The target was 4-carboxymuconolactone decarboxylase from Actibacterium, possibly a single domain of it, and the binder was a 66-residue helical minibinder.

Target sequence: MSNDKTTDWNNGLEVVDSVYGAGASGMMKGLEGSPFVHDTVAQLFGEVWKDPTISMRDKRLMVIGVTAGLGRMDLIETQIAGALANDELSEAELAEIPRFLMYYVGAGNASAVFQGIQTAKAKRRG

Starting binder sequence: SATERLKEAIRSAIKEMRERNRASPVPDPRLERELDRLERELDSNPSPESLDFAAFEAMLAIFRAN

Here is the predicted structure of the unmutated complex.
């Protein structure tokens, strides 16, 4: 028996907070009125991110690889911010990520990864 | 209406994100510009599909602003 849409939304929001850090869900009030946002939160987060078969950390590394291939520094920043909030990646691992990815996404995209990491770290200093 | 409630929710999210960004030790001017663009999109009386996408963009900005 499937849960109602409000229960699925709330379950997904808890996962959003676990992926991106406490406080993210608080800014999302009323966005469930968008079917696309509702399904993203309820399904991508509430079902796929929540599924433990692949750890959250491993999923995050996969998404970092994808966003590096797109050259999207803003999306890389988002993932690194979540990793920092959860203590998922050491300083040594953060330094290694652009070195490794350069061989798959090229130097320009690897530079975006490096800059995204530095920006996310800077936002946490305070 | 449902449409107007969604617009209000997006505007509220934009306000909170802007306040958080401006209070940040390292305010992000790229985020500020994205929020300005989203506000203009809402003011343009978007189609249902465009409004749905604007809500998705607001969600992505929330993840970045958090």
């Amino acid at each position: 028996m499937s849960n109602d849409k409000t229960t699925d939304w709330n379950n997904g929001l808890e996962v959003v907070d676990s992926v991106y850090g406490a406080g993210a869900s608080g800014m999302m009030k009323g966005l469930e009125g968008s079917p696309f946002v509702h399904d993203t939160v309820a399904q991508l987060f509430g079902e796929v991110w929540k599924d433990p078969t692949i750890s959250m950390r491993d999923k995050r590394l996969m998404v970092i690889g994808v966003t590096a291939g797109l050259g999207r520094m803003d999306l890389i920043e988002t993932q690194i911010a979540g990793a920092l909030a959860n203590d998922e990646l050491s300083e040594a691992e953060l330094a290694e990520i652009p070195r490794f990815l350069m061989y798959y996404v090229g130097a320009g995209n690897a530079s975006a990864v490096f800059q995204g990491i530095q920006t996310a770290k800077a936002k946490r200093r305070g | 209406s449902a449409t107007e409630r969604l617009k209000e929710a997006i505007r509220s999210a934009i306000k909170e994100m802007r306040e958080r960004n401006r209070a940040s030790p390292v305010p992000d001017p790229r985020l500020e510009r994205e929020l300005d663009r989203l506000e203009r999109e809402l003011d343009s009386n978007p189609s249902p599909e465009s409004l749905d996408f604007a809500a998705f963009e607001a969600m992505l900005a929330i993840f970045r602003a958090n």

The site was largely helical. The target's V16, Y20, M27, M28, L31, F36, T40 and F45 formed a mostly nonpolar surface, with a loop at G33 and S34 and a charged region at D74, E77 and K123. The binder faced it mainly through helices 1 and 3. All structures and changes in binding described here were computed, and none was confirmed by measurement.

## Round 1

With R30→V/F63→H in place, the target was predicted to be engaged far worse than by the incumbent, the starting design. No reliable pose emerged. Binder R30 had formed a salt bridge with target E77, and F63 had rested against target V16, Y20 and F45. Valine removed the charge and histidine made a hydrophobic contact more polar, so either could have been responsible.

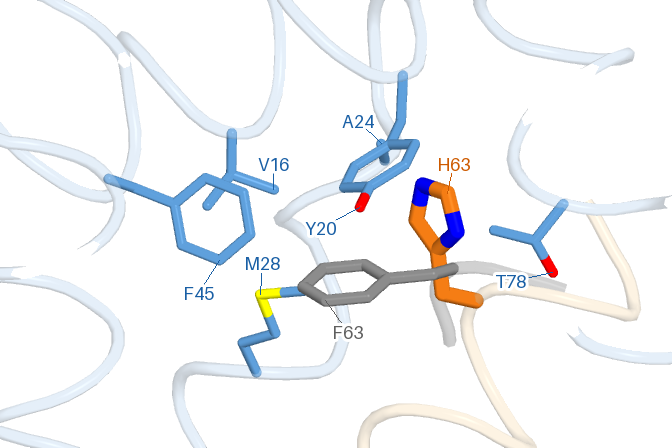
F63→H near target V16, Y20 and F45, with the old side chain in gray, the new one in orange and target residues in blue. The close-ups each come from a single predicted structure, whose polar contacts are dashed; the description keeps to bonds found in a majority of the models.

## Round 2

V26→D/F56→I gave a binder predicted to be much looser than the incumbent. Its placement on the target was uncertain. Binder V26, in a loop, had touched target K123, while F56 in helix 3 had lain against target F36. The pair added a charge and removed an aromatic ring, and this round could not separate the effects.

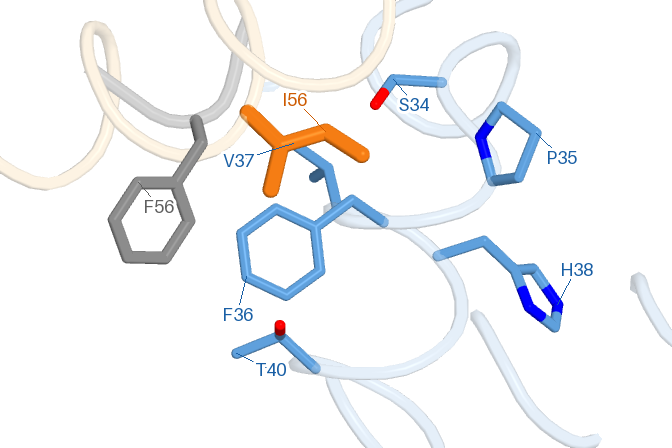
F56→I, laid onto the earlier design's pose, near target S34, F36, V37 and T40.

## Round 3

The I62→L/N66→K variant was predicted to engage the target less strongly than the incumbent did. Binder L62 kept target M27 and M28 but lost A24. At the binder's C-terminus, N66 had hydrogen-bonded to the backbone of target Y20, G21 and A24, whereas lysine bonded only to Y20. Binder R30 also lost its salt bridge. The thinner hydrogen-bond network was a plausible cause, though neither substitution was isolated.

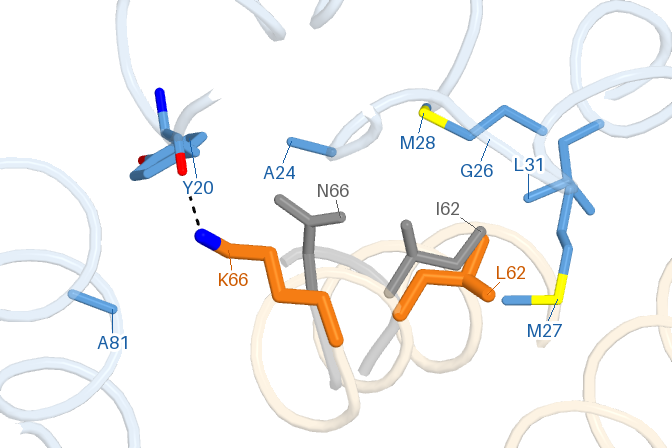
N66→K and I62→L beside target Y20, A24, M27 and M28.

## Round 4

With E16→V, the modelled grip on the target was about the same. Valine leaned on target M27 as glutamate had, suggesting that this helix 1 contact did not need a charge. The starting design remained the incumbent.

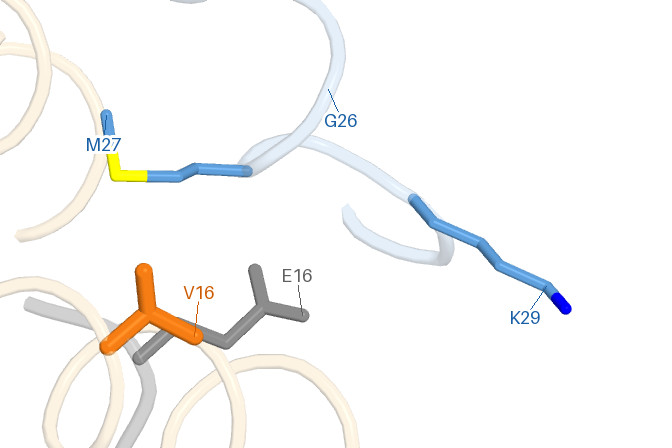
E16→V beside target G26, M27 and K29.

## Round 5

With F56→I alone, predicted engagement was far worse than the incumbent's. The complex could no longer be modelled with confidence. Isoleucine is hydrophobic, but its short, branched side chain probably could not replace the flat ring against target F36. This substitution was enough to account for round 2, leaving the effect of V26→D unknown.

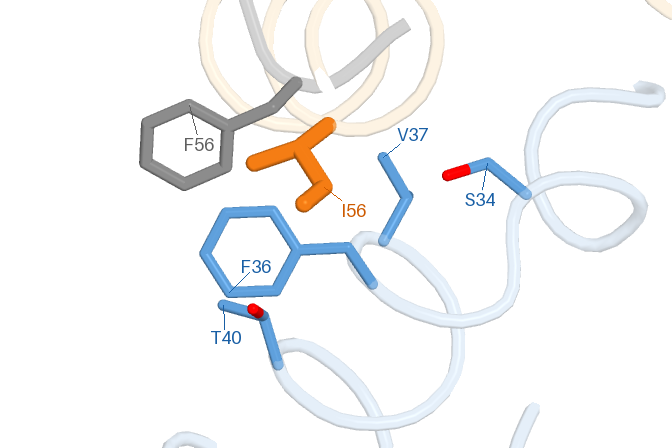
F56→I, laid onto the earlier design's pose, beside target S34, F36, V37 and T40.

## Round 6

I10→M produced a looser binder than the incumbent in the prediction. Both residues only grazed target L31, and the differences lay elsewhere. Binder M17 and F63 gained contact with target M27 and M28, respectively. However, binder L6 lost target G33, I62 lost A24, and N66 lost its hydrogen bond to the Y20 backbone. The longer side chain may have shifted how the helices sat.

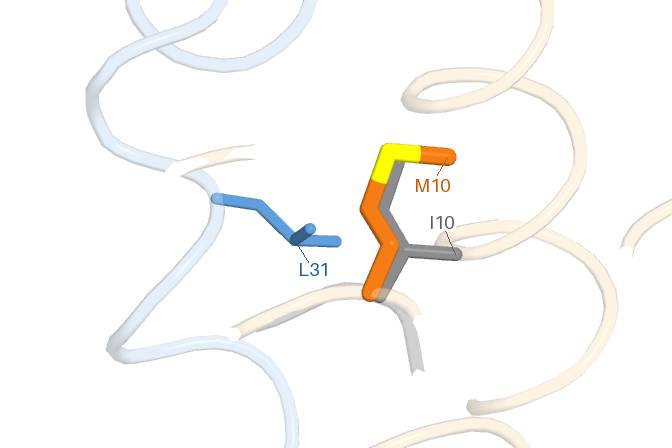
I10→M next to target L31.

## Round 7

The L6→A/E16→V variant was expected to engage the target far less strongly than the incumbent did. No dependable pose was found. Binder L6 had covered target L31, G33 and S34, a reach that alanine lacks. Because E16→V alone had been neutral, the shortened leucine was the likelier cause.

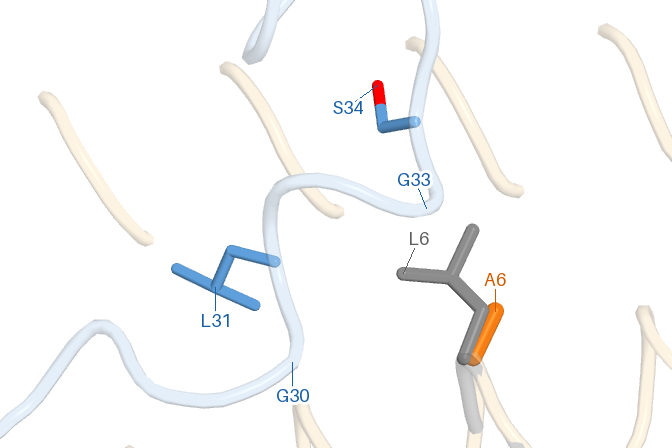
L6→A, laid onto the earlier design's pose, near target G30, L31, G33 and S34.

## Round 8

With E16→Q/M17→A, the binder was predicted to grip the target better, and both substitutions were carried forward. Binder Q16 still met target M27, which position 17 still only skimmed. Elsewhere, binder F56 gained target T40, F63 gained M28 and N66 gained M27, while binder E34 no longer sat near the like charge of target D74. Binder L6 lost target L31, and R20 lost M27. Closer seating of helix 3 and less repulsion may have outweighed those losses, but neither substitution could be credited alone.

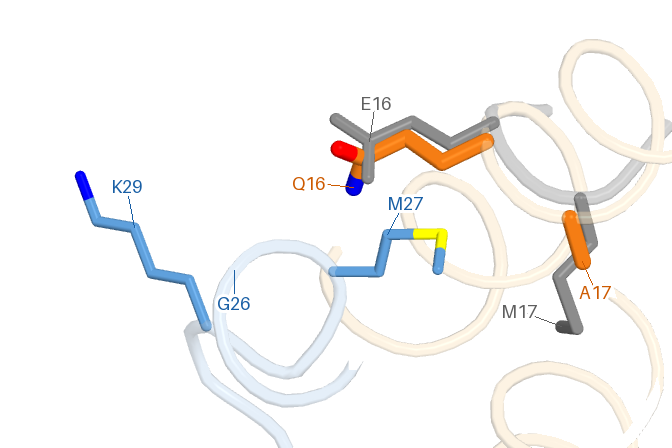
E16→Q and M17→A near target G26, M27 and K29.

## Round 9

With M59→F in place, computed engagement was far worse than for the new incumbent. Binder M59 had fitted against target M28 and T40, and phenylalanine reached V37 and V41 as well. Binder F56 gained target V37, but F63 traded target F45 for T78, and V26 lost A122. The rigid ring seemed to displace its neighbours where a flexible methionine had fitted, so added contact did not mean a better fit.

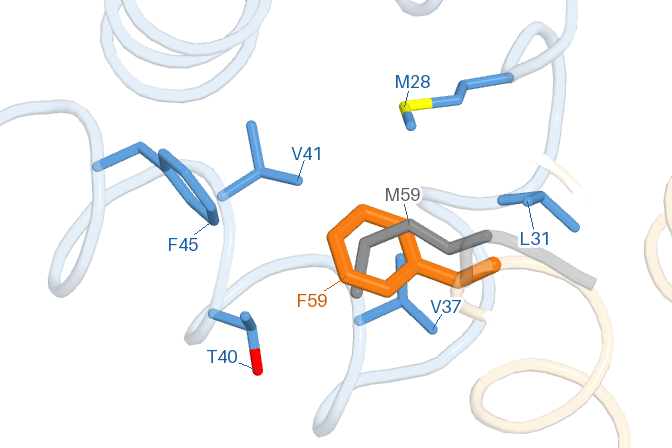
M59→F among target M28, V37, T40 and V41.

## Round 10

I10→V yielded a binder predicted to be about as tight as the incumbent, and it was not retained. Valine brushed target L31 just as isoleucine had. Together with round 6, this suggested that a compact, branched side chain suited the position better than a long one.

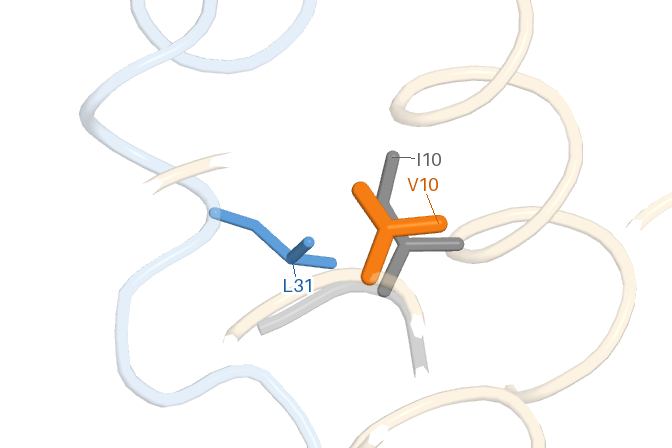
I10→V next to target L31.

## Round 11

The F56→L/F63→M variant engaged the target less strongly than the incumbent in the model. Binder L56 gave up target F36 and T40 and only just reached V37. Binder M63 held target Y20 and F45 but lost V16 and M28, and D52 lost its hydrogen bond to the target's F36 backbone. Both aliphatic replacements covered less of the target than the rings had, although their shares of the loss were unresolved.

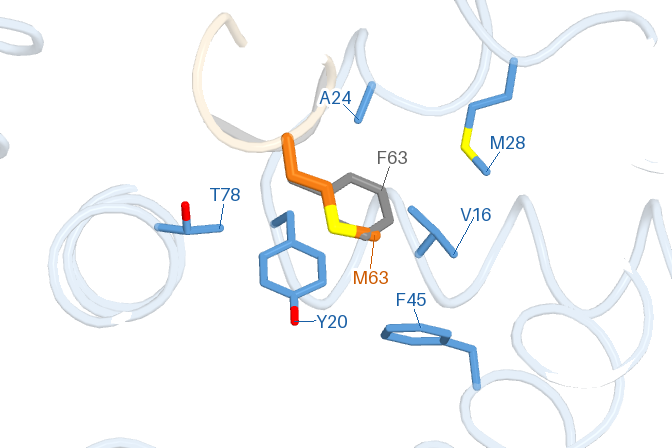
F63→M near target V16, Y20, M28 and F45.

## Round 12

With A55→L, the predicted grip was far worse. The variant had no convincing placement on the target. Binder A55, in helix 3, had sat just at the edge of contact with target L31, S34 and V37. That gap was probably too narrow for leucine, which would have held the surfaces apart.

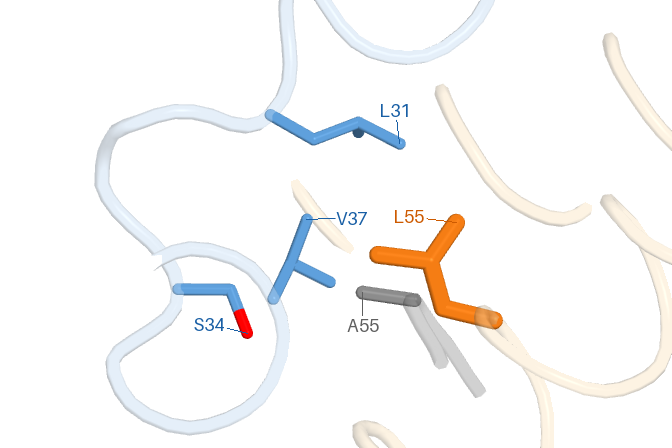
A55→L facing target L31, S34 and V37.

## Round 13

With Q16→M/I62→A in place, the target was predicted to be engaged about as well as by the incumbent, which was kept. Binder M16 preserved the contact with target M27. Binder A62 also kept M27 but lost A24 and M28. Either those contacts mattered little or the methionine compensated for them.

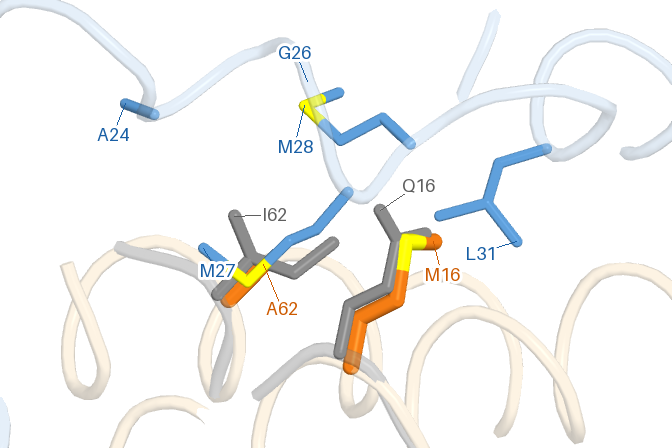
I62→A and Q16→M around target A24, M27 and M28.

## Round 14

A9→G gave a binder predicted to be tighter than the incumbent, and the substitution was carried forward. Binder A9 had pressed on target G30, whereas glycine lay only lightly against G30 and L31. Binder I10 and A58 gained contact with target L31, and R20 regained M27. Glycine usually costs helix stability, but removing the methyl group may have let helix 1 settle closer to the target.

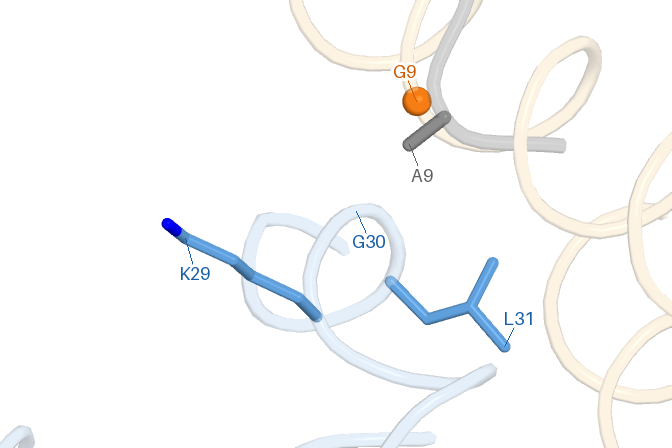
A9→G opposite target K29, G30 and L31.

## Round 15

The D52→Q variant was computed to engage the target far less strongly than the incumbent did. A trustworthy pose was not obtained. Binder D52 had hydrogen-bonded to target S34 and to the backbone of F36, and had also rested against F36. A short carboxylate is well suited to accepting such bonds, and the longer, neutral glutamine probably could not reproduce the geometry.

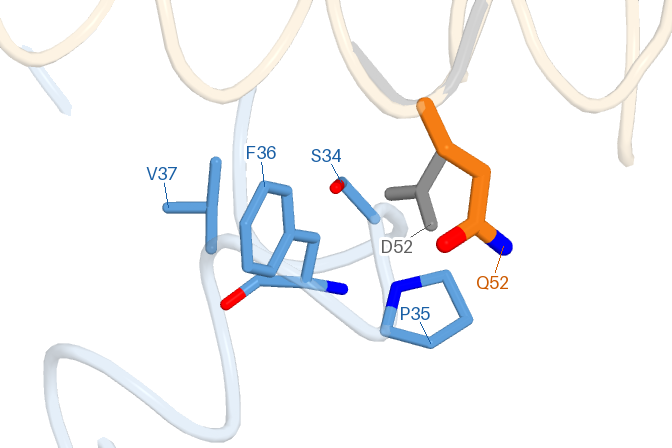
D52→Q, laid onto the earlier design's pose, near target S34, P35 and F36.

## Round 16

With A17→I, the expected grip was about the same, and alanine was kept. Isoleucine remained as marginal to target M27 as alanine had been. Binder M59 gained contact with target V37, without evident benefit. Position 17 appeared too peripheral for this added bulk to matter.

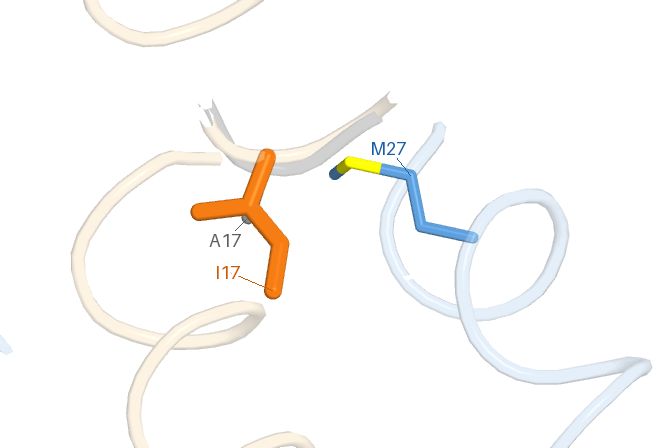
A17→I near target M27.

## Round 17

With L6→A in place, predicted engagement was worse than the incumbent's. Binder L6 had lain against target G33 and S34, and alanine made no lasting contact. This supported the reading of round 7 that leucine helped hold this end of helix 1, although the penalty was smaller in this background.

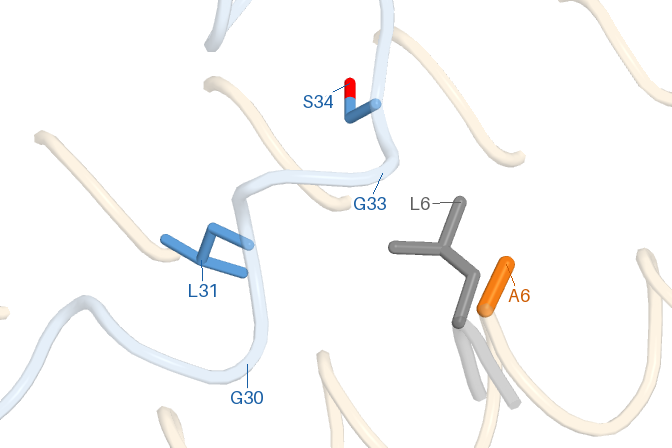
L6→A near target G30, L31, G33 and S34.

## What the predictions favored

The best design was the round 14 incumbent, A9→G/E16→Q/M17→A. It had a confidently modelled interface and was predicted to bind better than the start.

Final binder sequence: SATERLKEGIRSAIKQARERNRASPVPDPRLERELDRLERELDSNPSPESLDFAAFEAMLAIFRAN

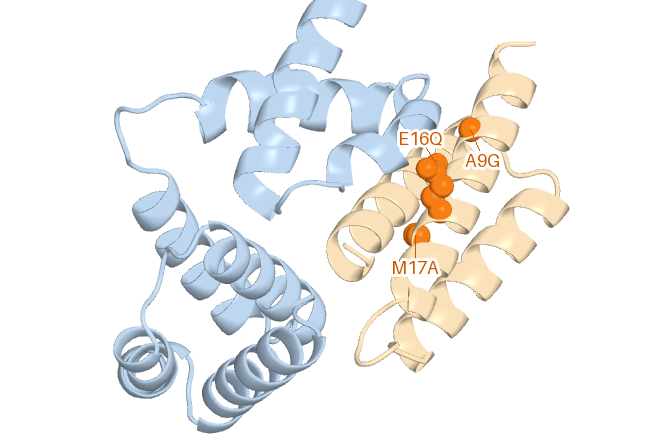
The final complex, with the target in pale blue, the binder in pale orange and side chains that differ from the start as orange spheres.

The predictions favored an interface carried by binder helix 3, with aspartate at 52 to hydrogen-bond to target S34 and the F36 backbone, an aromatic ring at 56 against target F36, and flexible methionine at 59 against target M28 and T40. Phenylalanine at 63, against target V16, Y20, M28 and F45, and asparagine at 66, along the backbone from target Y20 to A24, also looked worth keeping, though each was changed only in a pair.

On binder helix 1, the predictions favored leucine at 6 against the target's G33 and S34 loop, glycine at 9 opposite target G30, and isoleucine or valine at 10 beside target L31. Binder positions 16 and 17 tolerated varied side chains. The changes to avoid were extra bulk at binder positions 55 and 59, a long side chain at 10, shortening L6, and losing the carboxylate at 52 or the ring at 56.